# Substitutions in a minibinder against DNA repair protein RadC

The target is DNA repair protein RadC from a Clostridiales bacterium.

Target sequence: MAQGEKNIHAGHRERLKKRFLNGGLDGFEAHNVLELLLFFGVPQQDTNILAHRLIQRFSSLSKVLEAPYSELLEVPGMGPHTVTLLKFIPSLSRYYLKDRSSSKAMESGYEEIGSFLVRQYAGIENECVMGVFFDNGFHLQGCKVLHVGSVNSASFTLRCIADEVIMRKSSVVIIAHNHPHGLPLPSPDDLETTRRIEHFLSSCGIELAEHYIIAEHKFCGIVHARSLPAGQTAVREISWDTV

Starting binder sequence: MTFRISFSELLRVLDRFFDATGDEEVFERGLDFYDDISDSDDDDDIDELILYLALMRLMLHRRQRRRRR

Co-folded model of the target and the binder:
Amino acid sequence: MAQGEKNIHAGHRERLKKRFLNGGLDGFEAHNVLELLLFFGVPQQDTNILAHRLIQRFSSLSKVLEAPYSELLEVPGMGPHTVTLLKFIPSLSRYYLKDRSSSKAMESGYEEIGSFLVRQYAGIENECVMGVFFDNGFHLQGCKVLHVGSVNSASFTLRCIADEVIMRKSSVVIIAHNHPHGLPLPSPDDLETTRRIEHFLSSCGIELAEHYIIAEHKFCGIVHARSLPAGQTAVREISWDTV
Amino acid sequence: MTFRISFSELLRVLDRFFDATGDEEVFERGLDFYDDISDSDDDDDIDELILYLALMRLMLHRRQRRRRR
């Protein structure tokens, strides 16, 4: 390996690398993207010229990356290592996207539903009870304020739920109530009311999936809390809008 | 900020549900639902899809907890 790469090549590579690290690929032209990529596969060559050859031969970045191995190898300056690098990129991209999706798919969905309910309670200043109703295929049928007042008027709450599930033919129900200016923490009455509602719905073949308590940007699910290991809390806060 | 649900995420959730229940009808209806909604700009349609997948994941999580010994 030659000592001391020429100033022009060394300085240019560092500037391109810094530009990428500072702002991603936004504003890069296709040949600059290839130039940067080839820098890691071909350290001793002028990758600008090679990138232009590839774009000229195959017409676009995507067509370069999708070209057959043998055709890429025909381009002057391309060897097996560098062709392998180019073929790796689309495969890595698909792998990465699949990996991201797998992580999300294993999450419980508890926080998404809680966040939805925080949005539904935005601007509501009085204590009220909401129901969210789903069919046997888990499709949303509606989200509705069942009544104003305490969830702990359990007979009244149950009558409201019963009316809705009969009308909609619901199979899964989520209920919520809010603590205006309070904490998203269940009272002993909240726990008892939840068990009564669960029992009633179960006898009708309907599942109460959760009972959320909403307070400002925070929520807590009573059923979720039962399933947590000692020392863990079901309370969550929406910190999503920081920008 | 706009969240989009990828087809890969949907398939993973539906695969988990099918593995747990054997319910082919729910699997196929989930694919049809995504196809119907994937091009929508309507915020209500997007919320419906998010809640669909979130509820399915919630119910799968609860099923795993109930089976624990």
């Amino acid at each position: 390996m030659a000592q001391g790469e020429k100033n022009i090549h060394a300085g240019h590579r560092e500037r391109l690398k810094k530009r990428f690290l500072n702002g991603g690929l936004d504003g890069f032209e296709a040949h600059n993207v290839l130039e940067l990529l080839l820098f890691f596969g071909v350290p001793q060559q002028d990758t600008n010229i090679l990138a232009h050859r590839l774009i000229q031969r195959f017409s676009s970045l995507s067509k370069v990356l999708e070209a057959p191995y043998s055709e890429l190898l025909e381009v002057p300056g391309m060897g097996p290592h560098t062709v392998t690098l180019l073929k790796f990129i689309p495969s890595l991209s698909r792998y990465y996207l699949k990996d991201r999706s797998s992580s999300k798919a294993m999450e419980s969905g508890y926080e998404e539903i809680g966040s939805f309910l925080v949005r539904q309670y935005a601007g509501i200043e009085n204590e009220c009870v909401m129901g969210v109703f789903f069919d046997n295929g888990f499709h949303l049928q509606g989200c509705k304020v069942l009544h104003v007042g305490s969830v702990n008027s359990a007979s009244f709450t149950l009558r409201c739920i019963a009316d809705e599930v009969i009308m909609r033919k619901s199979s899964v129900v989520i209920i919520a109530h809010n603590h205006p200016h309070g904490l998203p923490l269940p009272s002993p009455d909240d726990l008892e009311t939840t068990r009564r509602i669960e029992h009633f719905l179960s006898s009708c073949g309907i599942e109460l999936a959760e009972h959320y308590i909403i307070a400002e940007h925070k929520f807590c699910g009573i059923v979720h809390a039962r399933s947590l290991p000692a020392g863990q809390t079901a309370v969550r806060e929406i910190s999503w809008d920081t920008v | 900020m706009t969240f989009r649900i990828s087809f890969s995420e949907l398939l993973r959730v539906l695969d988990r549900f099918f593995d747990a229940t054997g319910d082919e009808e729910v699997f196929e209806r989930g694919l049809d639902f995504y196809d119907d909604i994937s091009d929508s700009d309507d915020d209500d349609d997007i919320d419906e899809l998010i809640l669909y997948l979130a509820l399915m994941r919630l119910m799968l999580h609860r099923r795993q907890r109930r089976r624990r010994r």

Every structure and binding effect described here is a computational prediction, not a measurement.

## V13->T and I50->F

In terms of predicted binding, the binder substitutions V13->T and I50->F are together neither a gain nor a loss relative to the parent sequence (the best design so far). In helix 1, T13 gives up valine's contact with target A105, and binder R16 lets go of target A105 and M106. In helix 3, F50 rests against target E112, which isoleucine only grazes, while binder L51 loses target I113. These changes may offset each other, and neither substitution is kept.

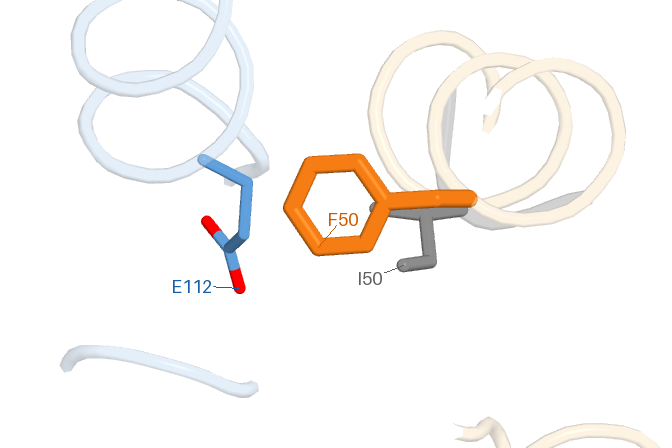
I50->F beside target E112, with the old side chain in gray, the new one in orange and target residues in blue. Here and below, any dashes link polar atoms that lie close in one sampled model; the description keeps to bonds found in a majority of the models.

## M56->I and L58->I

The pair M56->I and L58->I, both in helix 3, is predicted to improve binding. I56 retains methionine's contact with target F138. I58 trades a backbone hydrogen bond to target S108 and packing against Y110 for contacts with M106 and G109. Binder H61 gains target M106 and a hydrogen bond to S102, and binder E48 reaches target L140, although binder R16 and R57 lose contacts. The branched side chains may seat the helix better, but their contributions cannot be separated. Both are carried forward.

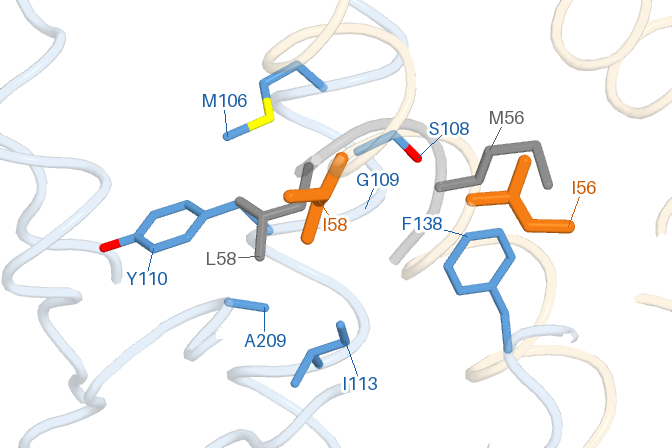
M56->I and L58->I with target residues including M106, G109, Y110 and F138.

## Y52->Q and R62->K

This variant, combining Y52->Q and R62->K in helix 3, is a large predicted regression from the parent sequence. In the parent, Y52 lies against target F138 and H139, and R62 hydrogen-bonds to the backbone of target A209. The variant has no reliable modelled pose, so its contacts are unknown, and it is discarded.

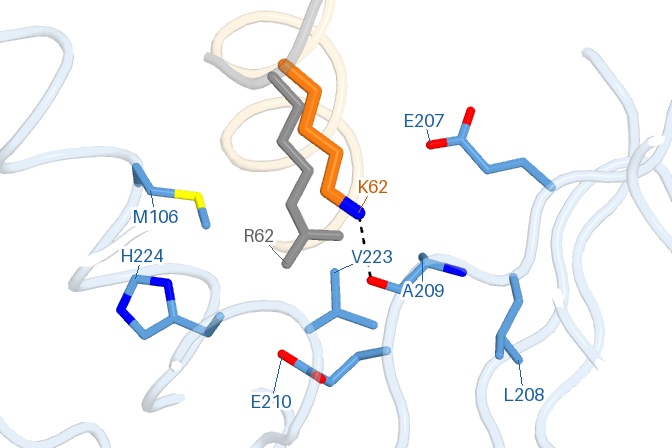
R62->K near target E207, A209 and E210.

## D15->N and R62->K

With D15->N and R62->K in place, predicted binding is weaker than for the parent sequence. D15, in helix 1, has no persistent target contact, whereas R62 bonds to the target A209 backbone. Again the binder cannot be placed with confidence. Lysine at 62 is suspect because both such variants contain it, but neither isolates it. The parent stands.

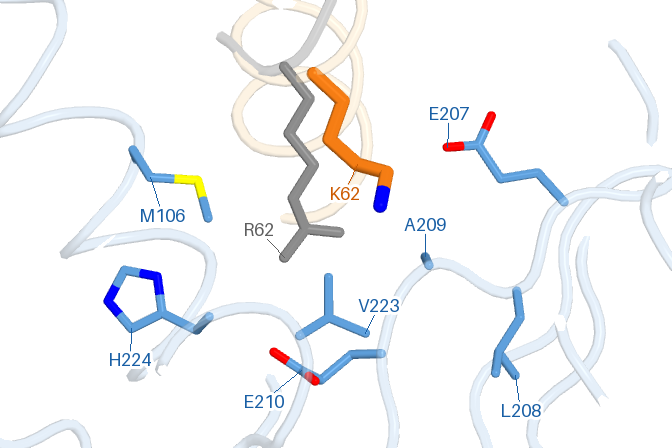
R62->K with target L208, A209, E210 and V223.

## L53->V

When L53->V is introduced in helix 3, the complex is predicted to be much tighter. Neither leucine nor valine touches the target consistently, so contacts do not explain the gain. The smaller side chain may alter the binder's own packing and thus how helix 3 is presented. V53 joins the parent sequence.

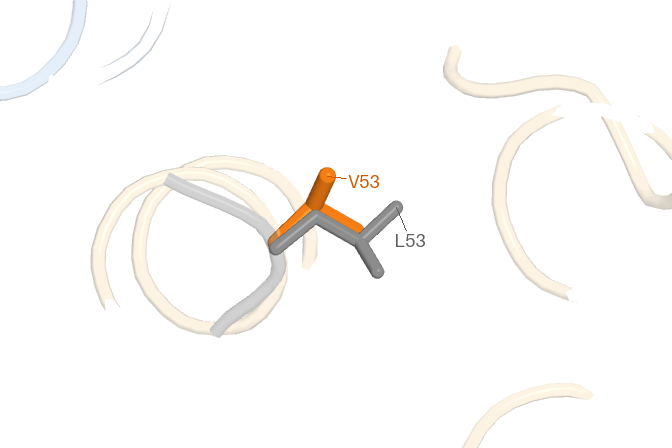
L53->V, with no target residue close enough to be drawn.

## R12->D and L55->A

The variant with R12->D and L55->A shows a large loss in predicted affinity. Position 12, in helix 1, has no stable target contact with either residue. In helix 3, L55 fits against target F134, F138 and V172, and alanine no longer reaches V172. The binder's R29, H61 and R68 also lose polar bonds to target D135, S102 and D99, respectively. An underfilled hydrophobic site is a plausible cause, though this pair cannot establish it. The variant is dropped.

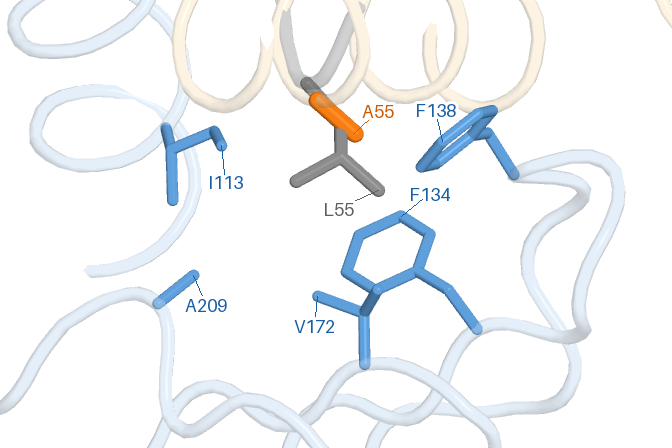
L55->A facing target F134, F138 and V172.

## R16->Y

For predicted binding, R16->Y in helix 1 is a large step backward. Arginine only brushes target S101, and tyrosine makes no lasting contact, while binder I58 gains target Y110. These small changes do not account for so large an effect. R16 is retained.

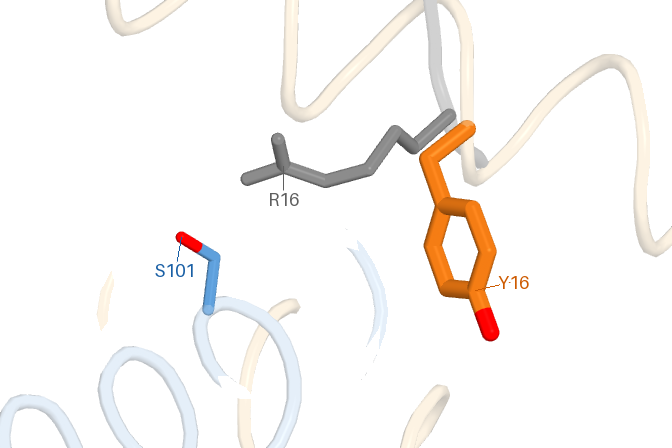
R16->Y near target S101.

## I50->R

I50->R appears to leave predicted binding about the same. Arginine keeps isoleucine's packing against target E112 and adds a salt bridge to it, while binder A54 and M59 pick up target E112 and V172, respectively. The new charge pair may barely repay the cost of shedding water. The parent keeps I50.

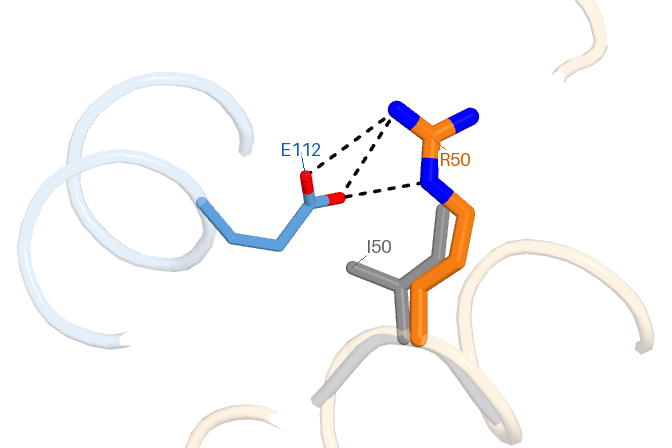
I50->R beside target E112.

## L55->A and R62->K

Together, L55->A and R62->K are a large predicted regression. A55 touches only F134 of leucine's three target partners. In the current parent, R62 both bonds to the target A209 backbone and forms a salt bridge with E210, whereas K62 turns to target E207 and the L208 backbone. The bonds from binder H61 and R68 are also lost. Keeping the positive charge does not preserve the arginine's arrangement, but either substitution could drive the loss, and neither is kept.

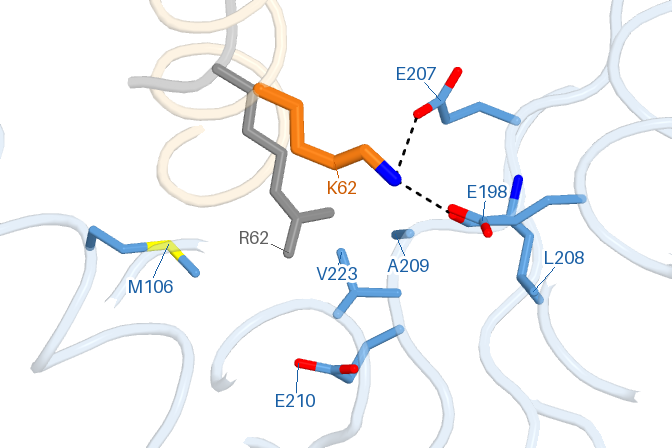
R62->K among target E207, L208, A209 and E210.

## Y52->Q

With Y52->Q alone, predicted binding is weaker than for the parent sequence. Glutamine still touches target F138 and H139 and adds a hydrogen bond to the G137 backbone, while binder E25 and V26 gain target N136 and F138, respectively. The added contacts do not compensate, which suggests that an aromatic ring suits the two target rings better than an amide does. Y52 stays.

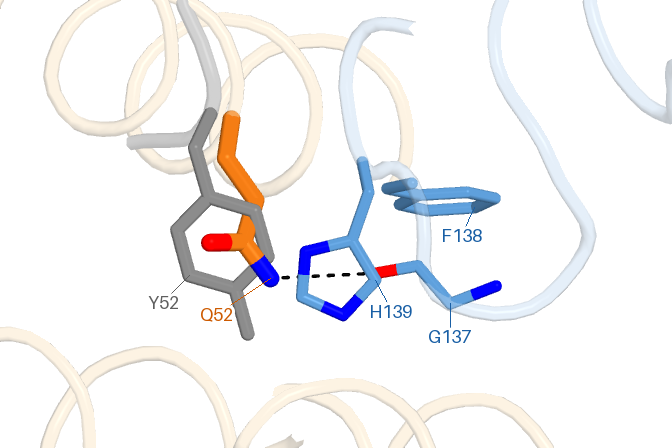
Y52->Q against target G137, F138 and H139.

## L55->A

When L55->A is introduced by itself, the predicted complex is much weaker, and no dependable pose emerges. Leucine's packing against target F134, F138 and V172 therefore seems central, and a methyl group is probably too small to replace it. This substitution could suffice to explain the losses in both earlier variants containing it. L55 is retained.

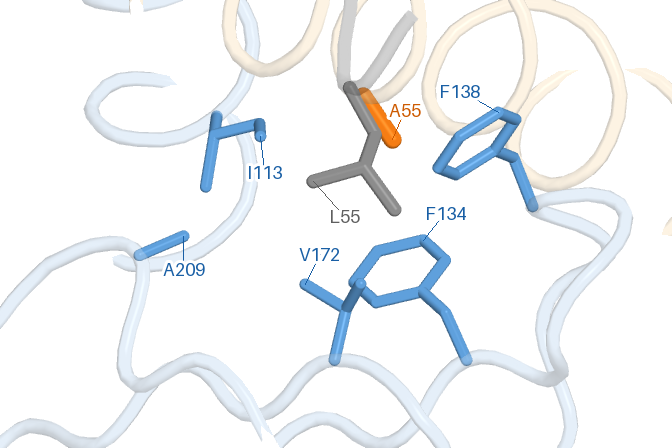
L55->A at the site formed by target F134, F138 and V172.

## R62->Q

The R62->Q variant shows a large loss in predicted affinity. Glutamine preserves the hydrogen bond to the target A209 backbone but cannot form the salt bridge with E210. Binder D47 loses target F116, and binder H61 and R68 lose their polar bonds. Taken with the lysine variants, this suggests that the site needs both the charge and the reach of arginine, which remains in the parent.

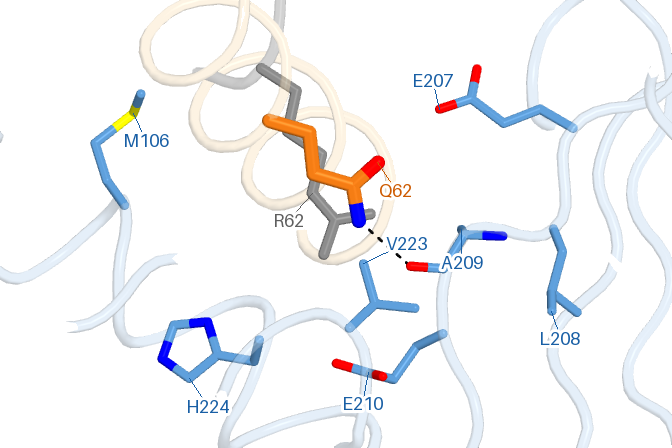
R62->Q near target A209 and E210.

## D47->L

In terms of predicted binding, D47->L in helix 3 is a large setback. Leucine keeps the contact with target F116 but forfeits the salt bridge with R119, and binder E48 and L51 both lose target L140. Contacts gained elsewhere do not make up for this. The charge pair probably secures this end of the helix, and D47 is kept.

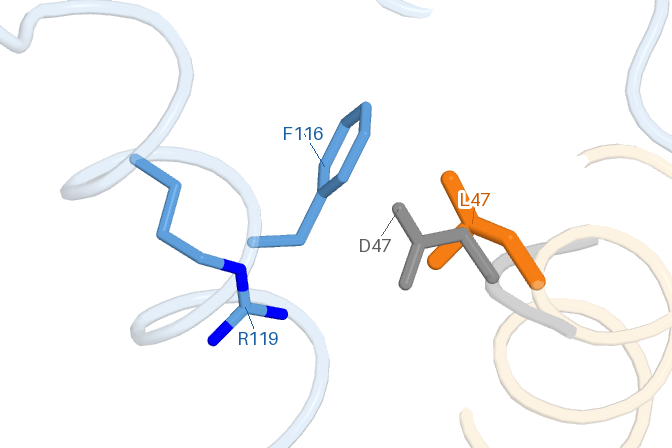
D47->L beside target F116 and R119.

## R29->A and R57->K

R29->A with R57->K is predicted to impair binding greatly. In helix 2, alanine loses the salt bridge to target D135 and merely skims H139. In helix 3, K57 reproduces arginine's contact with target A105 and hydrogen bond to S108. The contacts point toward position 29, although this variant cannot separate the two. Neither is adopted.

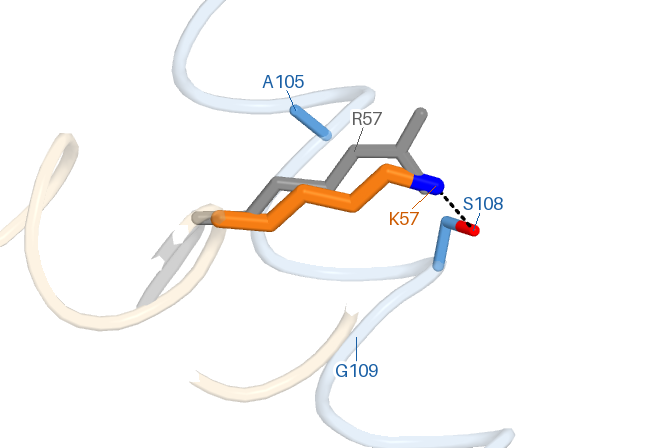
R57->K with target A105, S108 and G109.

## E48->I and M59->L

The variant combining E48->I and M59->L in helix 3 is a large predicted regression. In the parent, E48 lies against target L140, and M59 against target F138 and E207. Losing a charge or replacing flexible methionine with a branched residue could each matter, but without a trustworthy pose the cause is unresolved. The parent is unchanged.

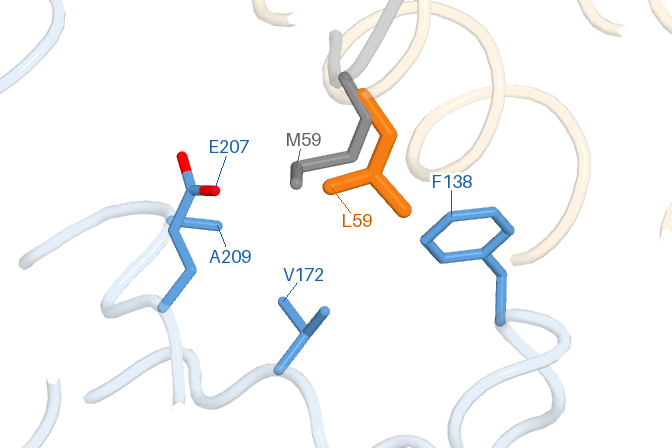
M59->L laid onto the parent's pose, near target F138, V172 and E207.

## R12->D

With R12->D alone, predicted binding is stronger than for the parent sequence. Neither residue holds a target contact, so the interface offers no direct explanation. The charge reversal might act through long-range electrostatics or the binder's fold. The earlier loss with this substitution thus probably reflects L55->A. D12 is carried forward.

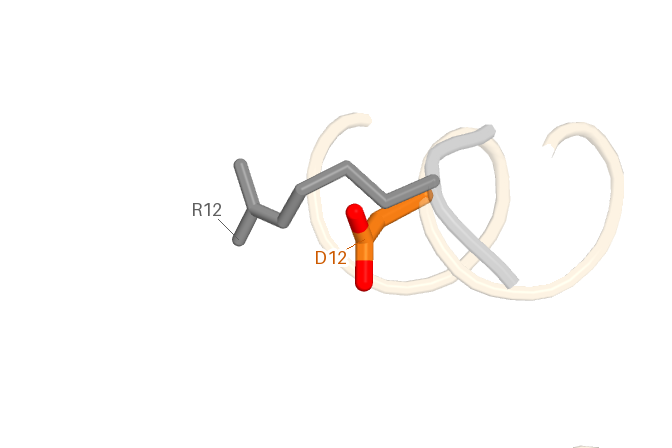
R12->D, with no target residue close enough to be drawn.

## R29->A

When R29->A is introduced alone, the modelled complex is much weaker. The salt bridge to target D135 again gives way to a marginal contact with H139. Because the loss occurs without R57->K, this charge pair likely helps hold helix 2 against the target loop. R29 is retained.

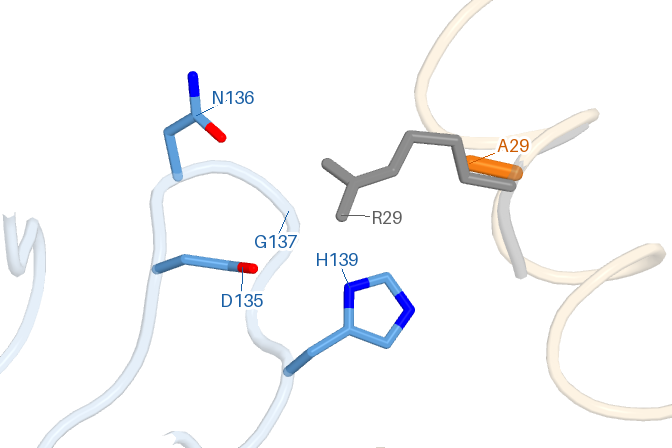
R29->A near target D135, N136 and H139.

## The final design and what the target favors

The best design carries R12->D, L53->V, M56->I and L58->I. It has a confidently modelled interface and is predicted to bind far better than the starting design.

Final binder sequence: MTFRISFSELLDVLDRFFDATGDEEVFERGLDFYDDISDSDDDDDIDELILYVALIRIMLHRRQRRRRR

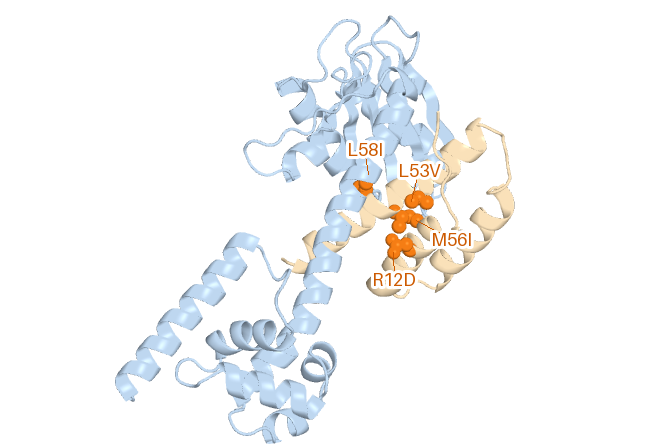
The final complex, with the target in pale blue, the binder in pale orange and side chains that differ from the start as orange spheres.

The predictions favor a largely hydrophobic face on helix 3, with leucine at binder position 55 against target F134, F138 and V172, and aromatic Y52 against target F138 and H139. Isoleucines at 56 and 58 are favored as a pair, contacting target F138 and M106, respectively. Around this core, the predictions favor salt bridges from binder R29 to target D135, binder D47 to target R119, and binder R62 to target E210, with R62 also bonding to the A209 backbone.

Away from direct contact, valine at binder position 53 and aspartate at 12 are favored for reasons that remain unclear, while an extra salt bridge from position 50 brings no predicted benefit. The predictions argue against shrinking L55, neutralizing any of the three bridging residues, and placing glutamine at 52 or tyrosine at 16. Lysine at 62, and I48 with L59, are also best avoided, although the evidence comes only from paired substitutions.